# Substitutions in a nanobody against Immunity protein 53

The target is Immunity protein 53 from Flavobacteriaceae, possibly a single domain of it.

Target sequence: MKIKWEPYNPEWIIEIAKEQIPEENEIIDNLKQCIKCFKESKAYYYFVYSENPNEPNSDWQFDENIILYSKENGEIVLDILKGKKIGGIEFLSRL

Starting nanobody, numbered sequentially along the chain: EVQVVESGGGLVQPGGSLRLSCAASGFTFSFGFYYVGWYRQAPGNQHERVAIISRSGITIYPDSVKGRFTISRDNAKNTGYLQMNSLKSEDTAVYYCATSAPDDDDTETEYWGQGTQVTVSS

The two are predicted to dock like this:
């Protein structure tokens, strides 16, 4: 699979995060960095990509996921990496 | 060539349990890369999704099976599972697993198995 990064506007995610998880200041700040994505499928976009996730020295080290509700996009999952980086977003309604 | 094959169906008494398996082959990557879904269809009915495990690991069940069915996967074996407990006669159906993955042209494509029969006999 060819990795193709494209521009992305994360503002809608930031908006719902401020409403639903206002205490997560570092996550909200890190969402501002999600200005490009790799669309792996209709239902999953990476903001950080590694062929070897969770292996030593991987840039993609999973920590937790957070479920948010969006009126326009339904339920979404943010995959949060160690250091509160945003690894990717999954659109559950597109499954 | 990509293939998805269900197994583990059979005849069981009400209140019994079965574990279905969904083995994938021909992919360049594991099931854990995409979602795995289980669906069922009884004669004369439309198919119904009974479980999904998303790429992020989120599981979703309809009310008709919630608390009785558990979806899981083993990425090392490229296999999905459906544990079905407290089976009822209305669970009688052909069960299918499905996933999506990019084909050789990077086009997202849905792959379905042939189905496995589950019969809950009263």
């Amino acid at each position: 699979m060819k990795i193709k990064w494209e521009p992305y506007n994360p503002e809608w995610i930031i908006e719902i995060a401020k409403e639903q998880i206002p205490e997560e200041n570092e996550i909200i700040d890190n969402l501002k960095q999600c200005i490009k994505c790799f669309k792996e499928s209709k239902a999953y976009y990476y903001f950080v990509y590694s062929e070897n996730p969770n292996e030593p020295n991987s840039d993609w080290q999973f920590d937790e996921n957070i479920i948010l509700y969006s009126k326009e996009n339904g339920e979404i999952v943010l995959d949060i990496l160690k250091g509160k980086k945003i690894g990717g977003i999954e659109f559950l309604s597109r499954l | 060539e990509v293939q998805v094959v269900e197994s583990g169906g059979g005849l069981v008494q009400p209140g019994g349990s079965l574990r279905l398996s969904c083995a994938a082959s021909g992919f360049t990557f594991s099931f854990g890369f995409y979602y795995v879904g289980w669906y069922r269809q009884a004669p004369g009915n439309q198919h119904e999704r009974v479980a999904i495990i998303s790429r992020s690991g989120i599981t979703i069940y309809p009310d008709s099976v919630k608390g009785r069915f558990t979806i899981s996967r083993d990425n090392a074996k490229n296999t999905g599972y459906l544990q079905m407990n407290s089976l009822k006669s209305e669970d009688t159906a052909v069960y299918y697993c499905a996933t999506s993955a990019p084909d050789d042209d990077d086009t997202e494509t849905e792959y379905w198995g042939q189905g496995t029969q589950v019969t809950v006999s009263s």

All structures and outcomes here are computed rather than measured, with each effect judged by comparing predicted interfaces.

## 1. R55V+S56K

R55V+S56K ranks far worse than the starting nanobody, which remains the parent sequence. In the binder's CDR2, Arg55 forms a salt bridge with target Glu40 and hydrogen-bonds to Tyr46, while Ser56 hydrogen-bonds to target Asp79 and Glu90. Valine lacks arginine's polar group, and lysine may be too long despite its complementary charge, but the mutant cannot be placed reliably.

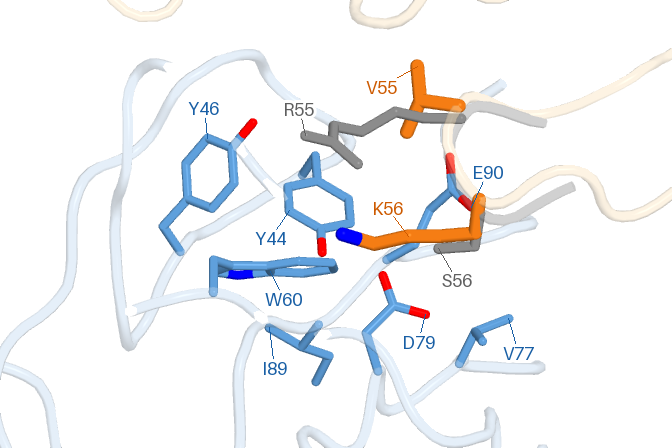
R55V+S56K laid onto the parent pose near target Tyr46, Asp79 and Glu90, with old side chains gray, new ones orange and target residues blue. Throughout, dashed lines are the polar contacts of just the one model drawn; the text goes by what most predictions agree on, which may be fewer bonds.

## 2. F33Y+E108H

The calculation strongly disfavors F33Y+E108H. In the parent, CDR1's Phe33 rests against target Glu40, and CDR3's Glu108 hydrogen-bonds to the backbone of target Lys42. Removing a negative charge beside lysine may hurt, although the mutant's uncertain placement leaves the cause open.

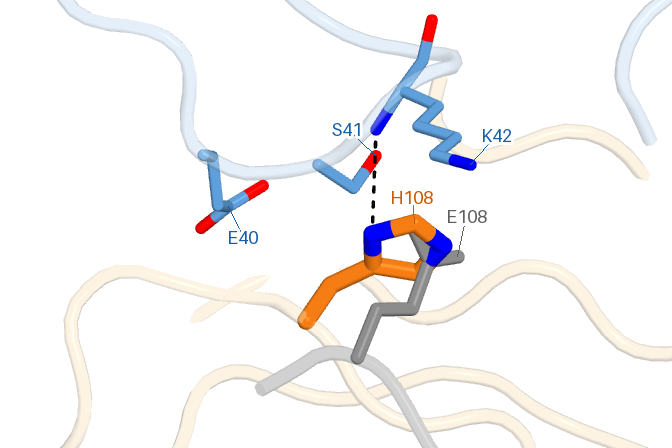
E108H beside target Glu40, Ser41 and Lys42.

## 3. Y34K+D106Q

Y34K+D106Q is a much poorer predicted binder. Lys34 trades tyrosine's hydrogen bond to the target Glu40 backbone for a salt bridge, and loses contact with Ser41. In CDR3, Gln106 hydrogen-bonds to the backbone of target Lys2 and Lys4, a stretch that aspartate only grazed. These attractive new contacts do not explain the decline.

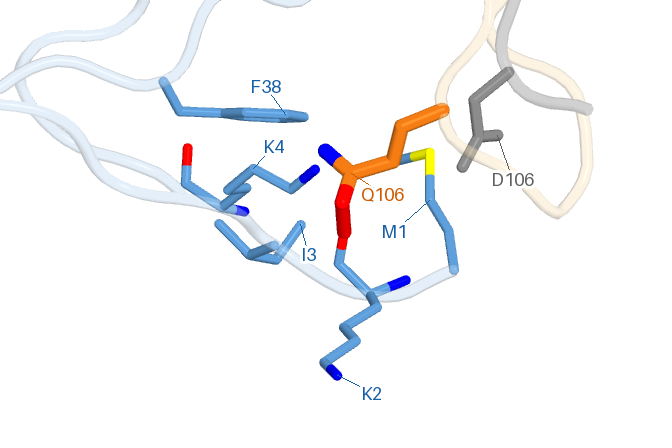
D106Q with target Met1, Lys2, Ile3 and Lys4.

## 4. S54Y+R55W

S54Y+R55W ranks far below the parent sequence. Tyr54 leans on target Tyr44 and Glu90 but lacks serine's hydrogen bond to Glu90. Trp55 gives up arginine's polar network and lies against the target loop around Tyr49 as the nanobody shifts. Aromatic packing seems a poor replacement for these polar contacts.

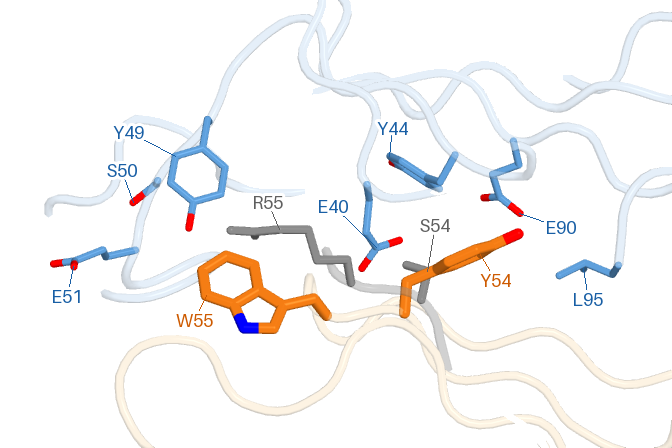
S54Y+R55W near target Tyr44, Tyr49 and Glu90, with the parent laid onto the new pose.

## 5. S56V+D106F

S56V+D106F is heavily disfavored by the calculation, and no dependable complex emerges. Valine removes the Ser56 hydroxyl that suits target Asp79 and Glu90. That is a plausible cause, since binder Asp106 hardly meets the target, but the added phenylalanine could also interfere.

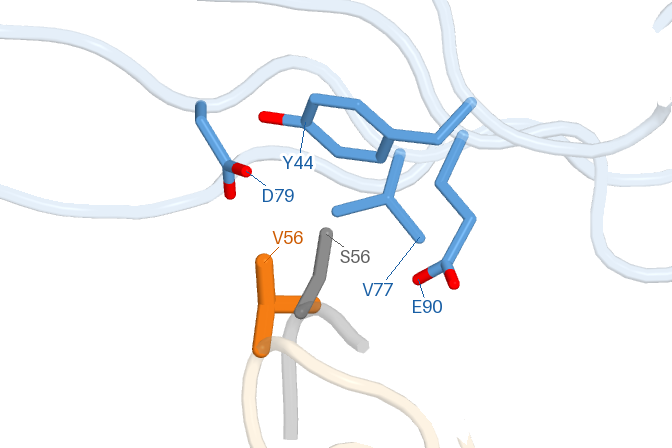
S56V laid onto the parent pose near target Val77, Asp79 and Glu90.

## 6. Y34S+E108D

Y34S+E108D is a better predicted binder and becomes the parent sequence. Ser34 hydrogen-bonds to target Glu40, and Asp108 keeps the bond to the target Lys42 backbone. The nanobody repositions, bringing its Phe29 against target Ile3, Phe38 and Glu40, while its Ile58 leaves target Val77. The shorter side chains may let CDR1 settle closer, though neither can be credited alone.

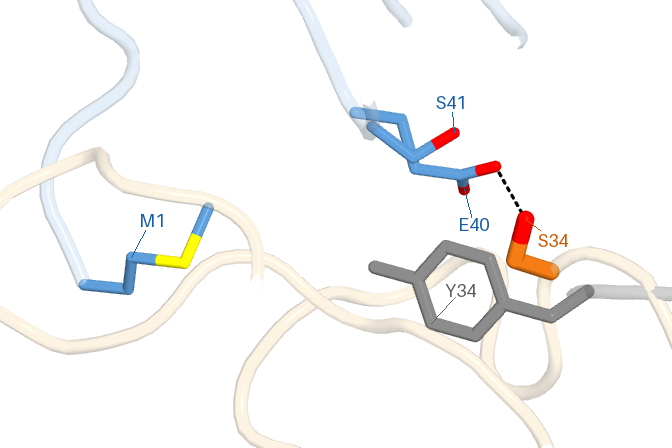
Y34S beside target Met1, Glu40 and Ser41.

## 7. S30G+A101G

S30G+A101G ranks worse than the new parent. Binder Ser30 hydrogen-bonds to target Tyr49 and the Ser50 backbone, whereas glycine only brushes Tyr49. Its neighbor Phe29 also loses packing. Binder position 101 stays marginal with either residue, so a loosened CDR1 is the likelier explanation.

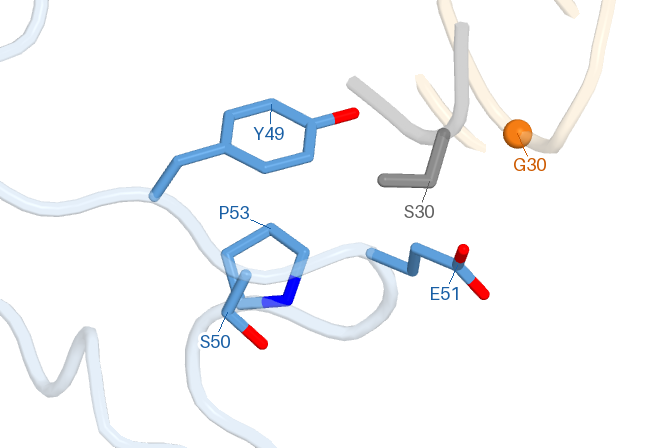
S30G beside target Tyr49, Ser50, Glu51 and Pro53.

## 8. F33A+D108E

The calculation disfavors F33A+D108E by a wide margin. Restored Glu108 lacks aspartate's bond to the target Lys42 backbone, while binder position 33 makes little contact either way. The pose changes, and binder Phe29 loses the packing gained in mutant 6. This reversal suggests that length at 108 matters, although F33A may contribute.

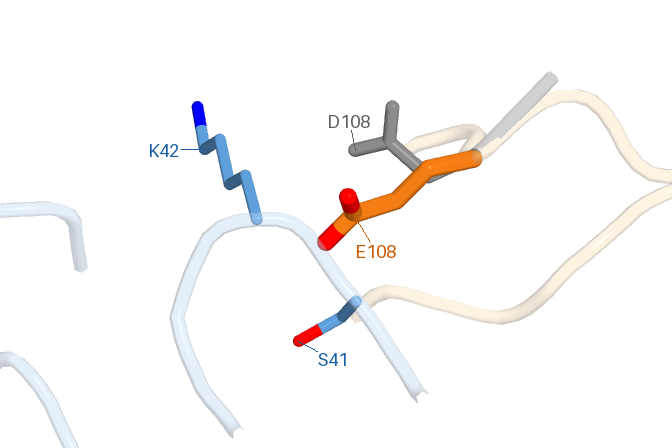
D108E near target Ser41 and Lys42, with the parent laid onto the new pose.

## 9. S56L+S100G

S56L+S100G is a far poorer predicted binder, with no trustworthy placement. Leucine, like valine, cannot reproduce Ser56's side-chain hydrogen bonds to target Asp79 and Glu90. Binder Ser100 only skims target Ser41, though glycine there might loosen CDR3.

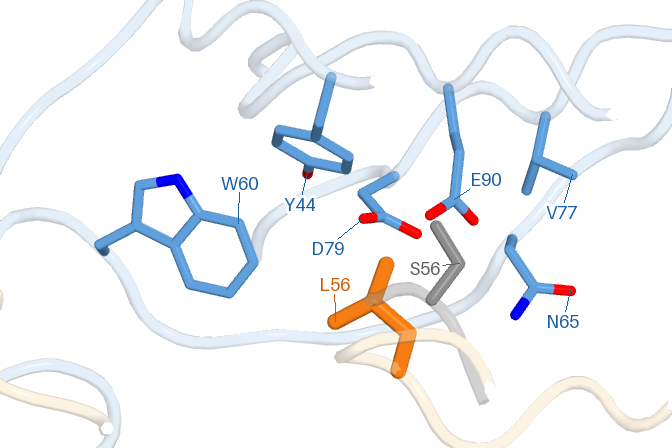
S56L laid onto the parent pose near target Asn65, Asp79 and Glu90.

## 10. S34G+D106G

S34G+D106G is favored by the calculation and carried forward. The glycines give up a hydrogen bond to target Glu40 and packing against Lys4, and binder Ser56 loses target Val77 and Asp79. In exchange, binder Tyr35, Ser54 and Asp108 reach target Ser41, Leu95 and Lys39, respectively. Removing side chains may allow a better overall fit.

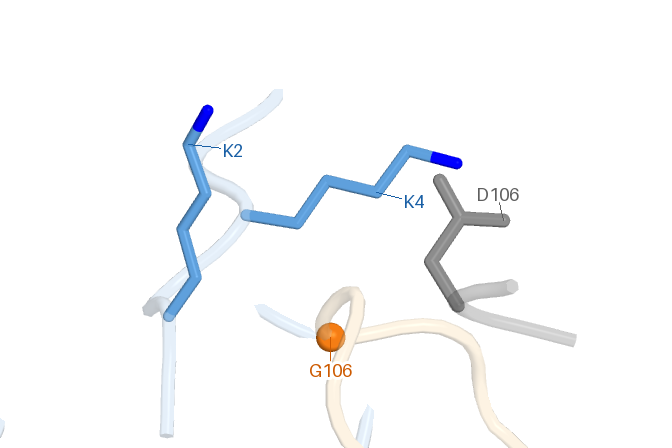
D106G near target Lys2 and Lys4.

## 11. I52H+P102W

I52H+P102W ranks much worse, and its docking is uncertain. In the parent, Ile52 meets target Leu95, and Pro102 nestles against target Met1, Phe38 and Glu40. Histidine may be too polar for the first site, or tryptophan too bulky for the second.

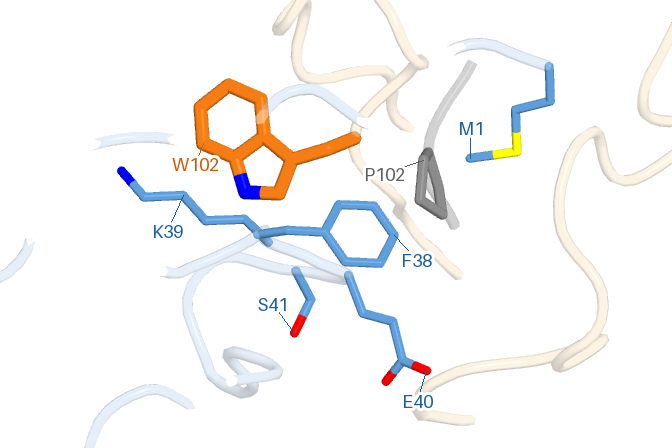
P102W laid onto the parent pose near target Met1, Phe38 and Glu40.

## 12. G57N+T109K

G57N+T109K ranks better and becomes the parent sequence. Neither binder position holds a persistent contact beforehand; afterward Asn57 still has none, and Lys109 only grazes target Glu40. Binder Ser56, however, regains target Val77 and Asp79. Asparagine might steady CDR2, or lysine might add weak electrostatic attraction.

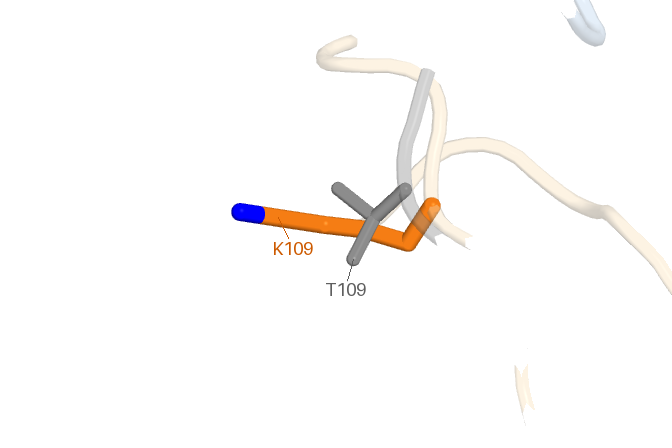
T109K, with no target residue close enough to draw.

## 13. F29D+F33G

F29D+F33G is strongly disfavored by the calculation. Binder Phe29 lies among target Met1, Phe38, Glu40, Tyr46 and Tyr49, and aspartate holds none of them. The nanobody moves, and its Ser30 loses its hydrogen bonds. A carboxylate probably suits this largely aromatic patch poorly, though Gly33, still peripheral, could also unsettle CDR1.

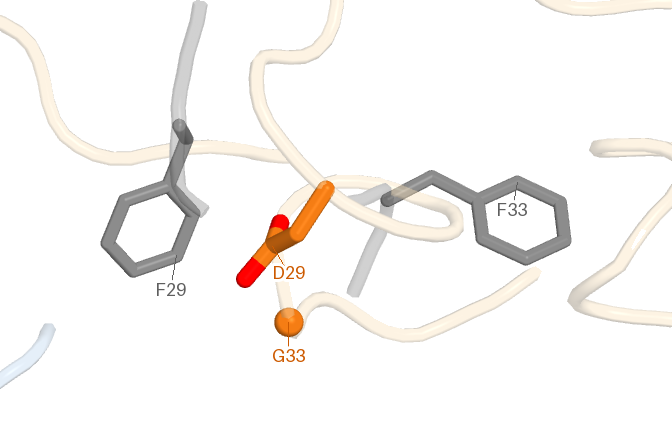
F29D+F33G with the parent laid onto the new pose and no target residue near enough to draw.

## 14. G34F+A101R

G34F+A101R is a much poorer predicted binder. Phe34 now presses against target Glu40, while Arg101 loses even alanine's faint contact. In the altered pose, binder Asp108 reaches target Lys42, but binder Phe29 leaves target Phe38, Glu40 and Tyr46. Added bulk at either position may displace CDR1.

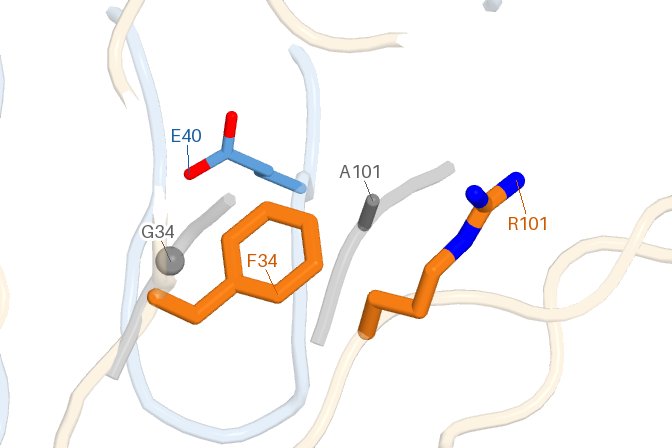
G34F+A101R with target Glu40.

## 15. S54H+D103Y

S54H+D103Y ranks far worse and yields no reliable arrangement. Binder Ser54 hydrogen-bonds to target Glu90, whereas binder Asp103 scarcely reaches target Met1. Histidine, like tyrosine earlier, may be too large at 54, but D103Y cannot be excluded.

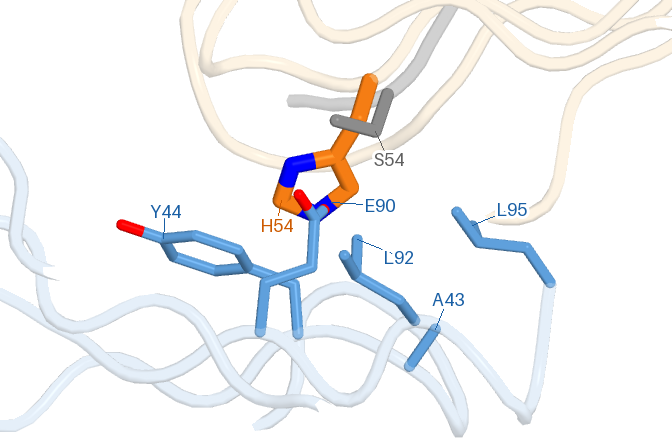
S54H laid onto the parent pose near target Tyr44, Glu90 and Leu95.

## 16. F33R+R55L

The calculation heavily disfavors F33R+R55L. Arg33, replacing a peripheral phenylalanine, forms a salt bridge with target Glu40 and hydrogen-bonds to Tyr49. Leu55 keeps target Tyr44 and Glu90 but loses Glu40 and Tyr46, and binder Phe29 loses packing as the nanobody shifts. A salt bridge from another position apparently does not compensate.

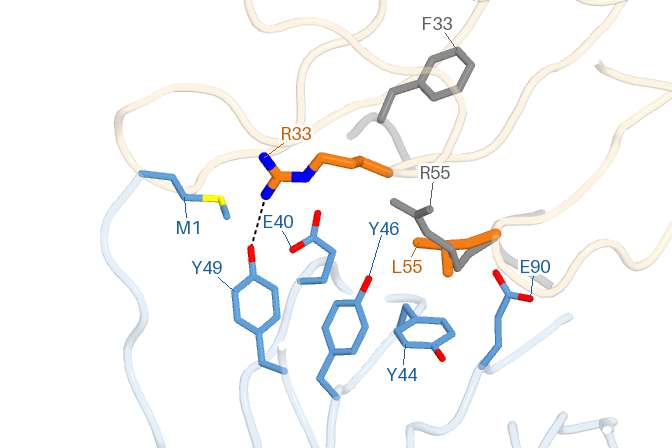
F33R+R55L among target Glu40, Tyr44, Tyr46, Tyr49 and Glu90.

## 17. S30G+D108N

S30G+D108N is a poorer predicted binder, so the parent sequence stays. Gly30 bonds to target Tyr49 through its backbone but loses serine's contacts with Ser50, Glu51 and Pro53. Asn108 stays against target Glu40 and Ser41 but loses Lys39, perhaps for want of a negative charge. Either loss could matter.

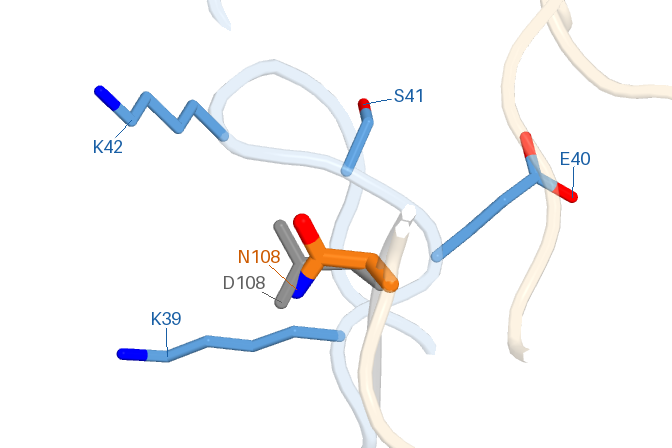
D108N beside target Lys39, Glu40, Ser41 and Lys42.

## What the predictions favor

The best design is mutant 12, which carries Y34G+G57N+D106G+E108D+T109K relative to the start. It ranks far better than the starting nanobody, and its interface is predicted with confidence.

Final sequence: EVQVVESGGGLVQPGGSLRLSCAASGFTFSFGFGYVGWYRQAPGNQHERVAIISRSNITIYPDSVKGRFTISRDNAKNTGYLQMNSLKSEDTAVYYCATSAPDDDGTDKEYWGQGTQVTVSS

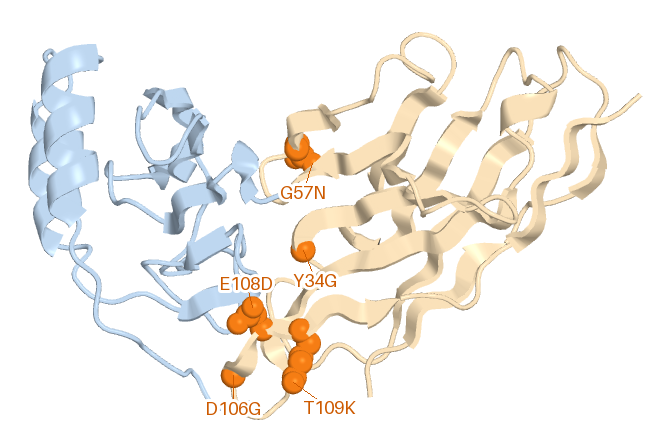
The final complex, with the target pale blue, the binder pale orange and side chains that differ from the start as orange spheres.

Because substitutions come in pairs, preferences at single positions are inferences. In CDR2, the predictions favor small hydroxyl side chains at 54 and 56, facing the target's acidic patch of Asp79 and Glu90, and arginine at 55, reaching target Glu40 and Tyr46.

In CDR1, they favor aromatic Phe29 against target Phe38, Tyr46 and Tyr49, with Ser30 hydrogen-bonding to the adjacent target loop. Binder Phe31, never varied, adds aromatic packing. Nonpolar binder Ile52 and Pro102 cover target Leu95 and Phe38, respectively, and a short acidic side chain at binder position 108 suits the target strand around Lys39.

The gains accompany smaller residues at binder positions 34, 106 and 108, and peripheral changes at 57 and 109. The predictions argue against bulk at 34, 54 or 56, replacing Arg55, and new contacts that come at the cost of Phe29's packing.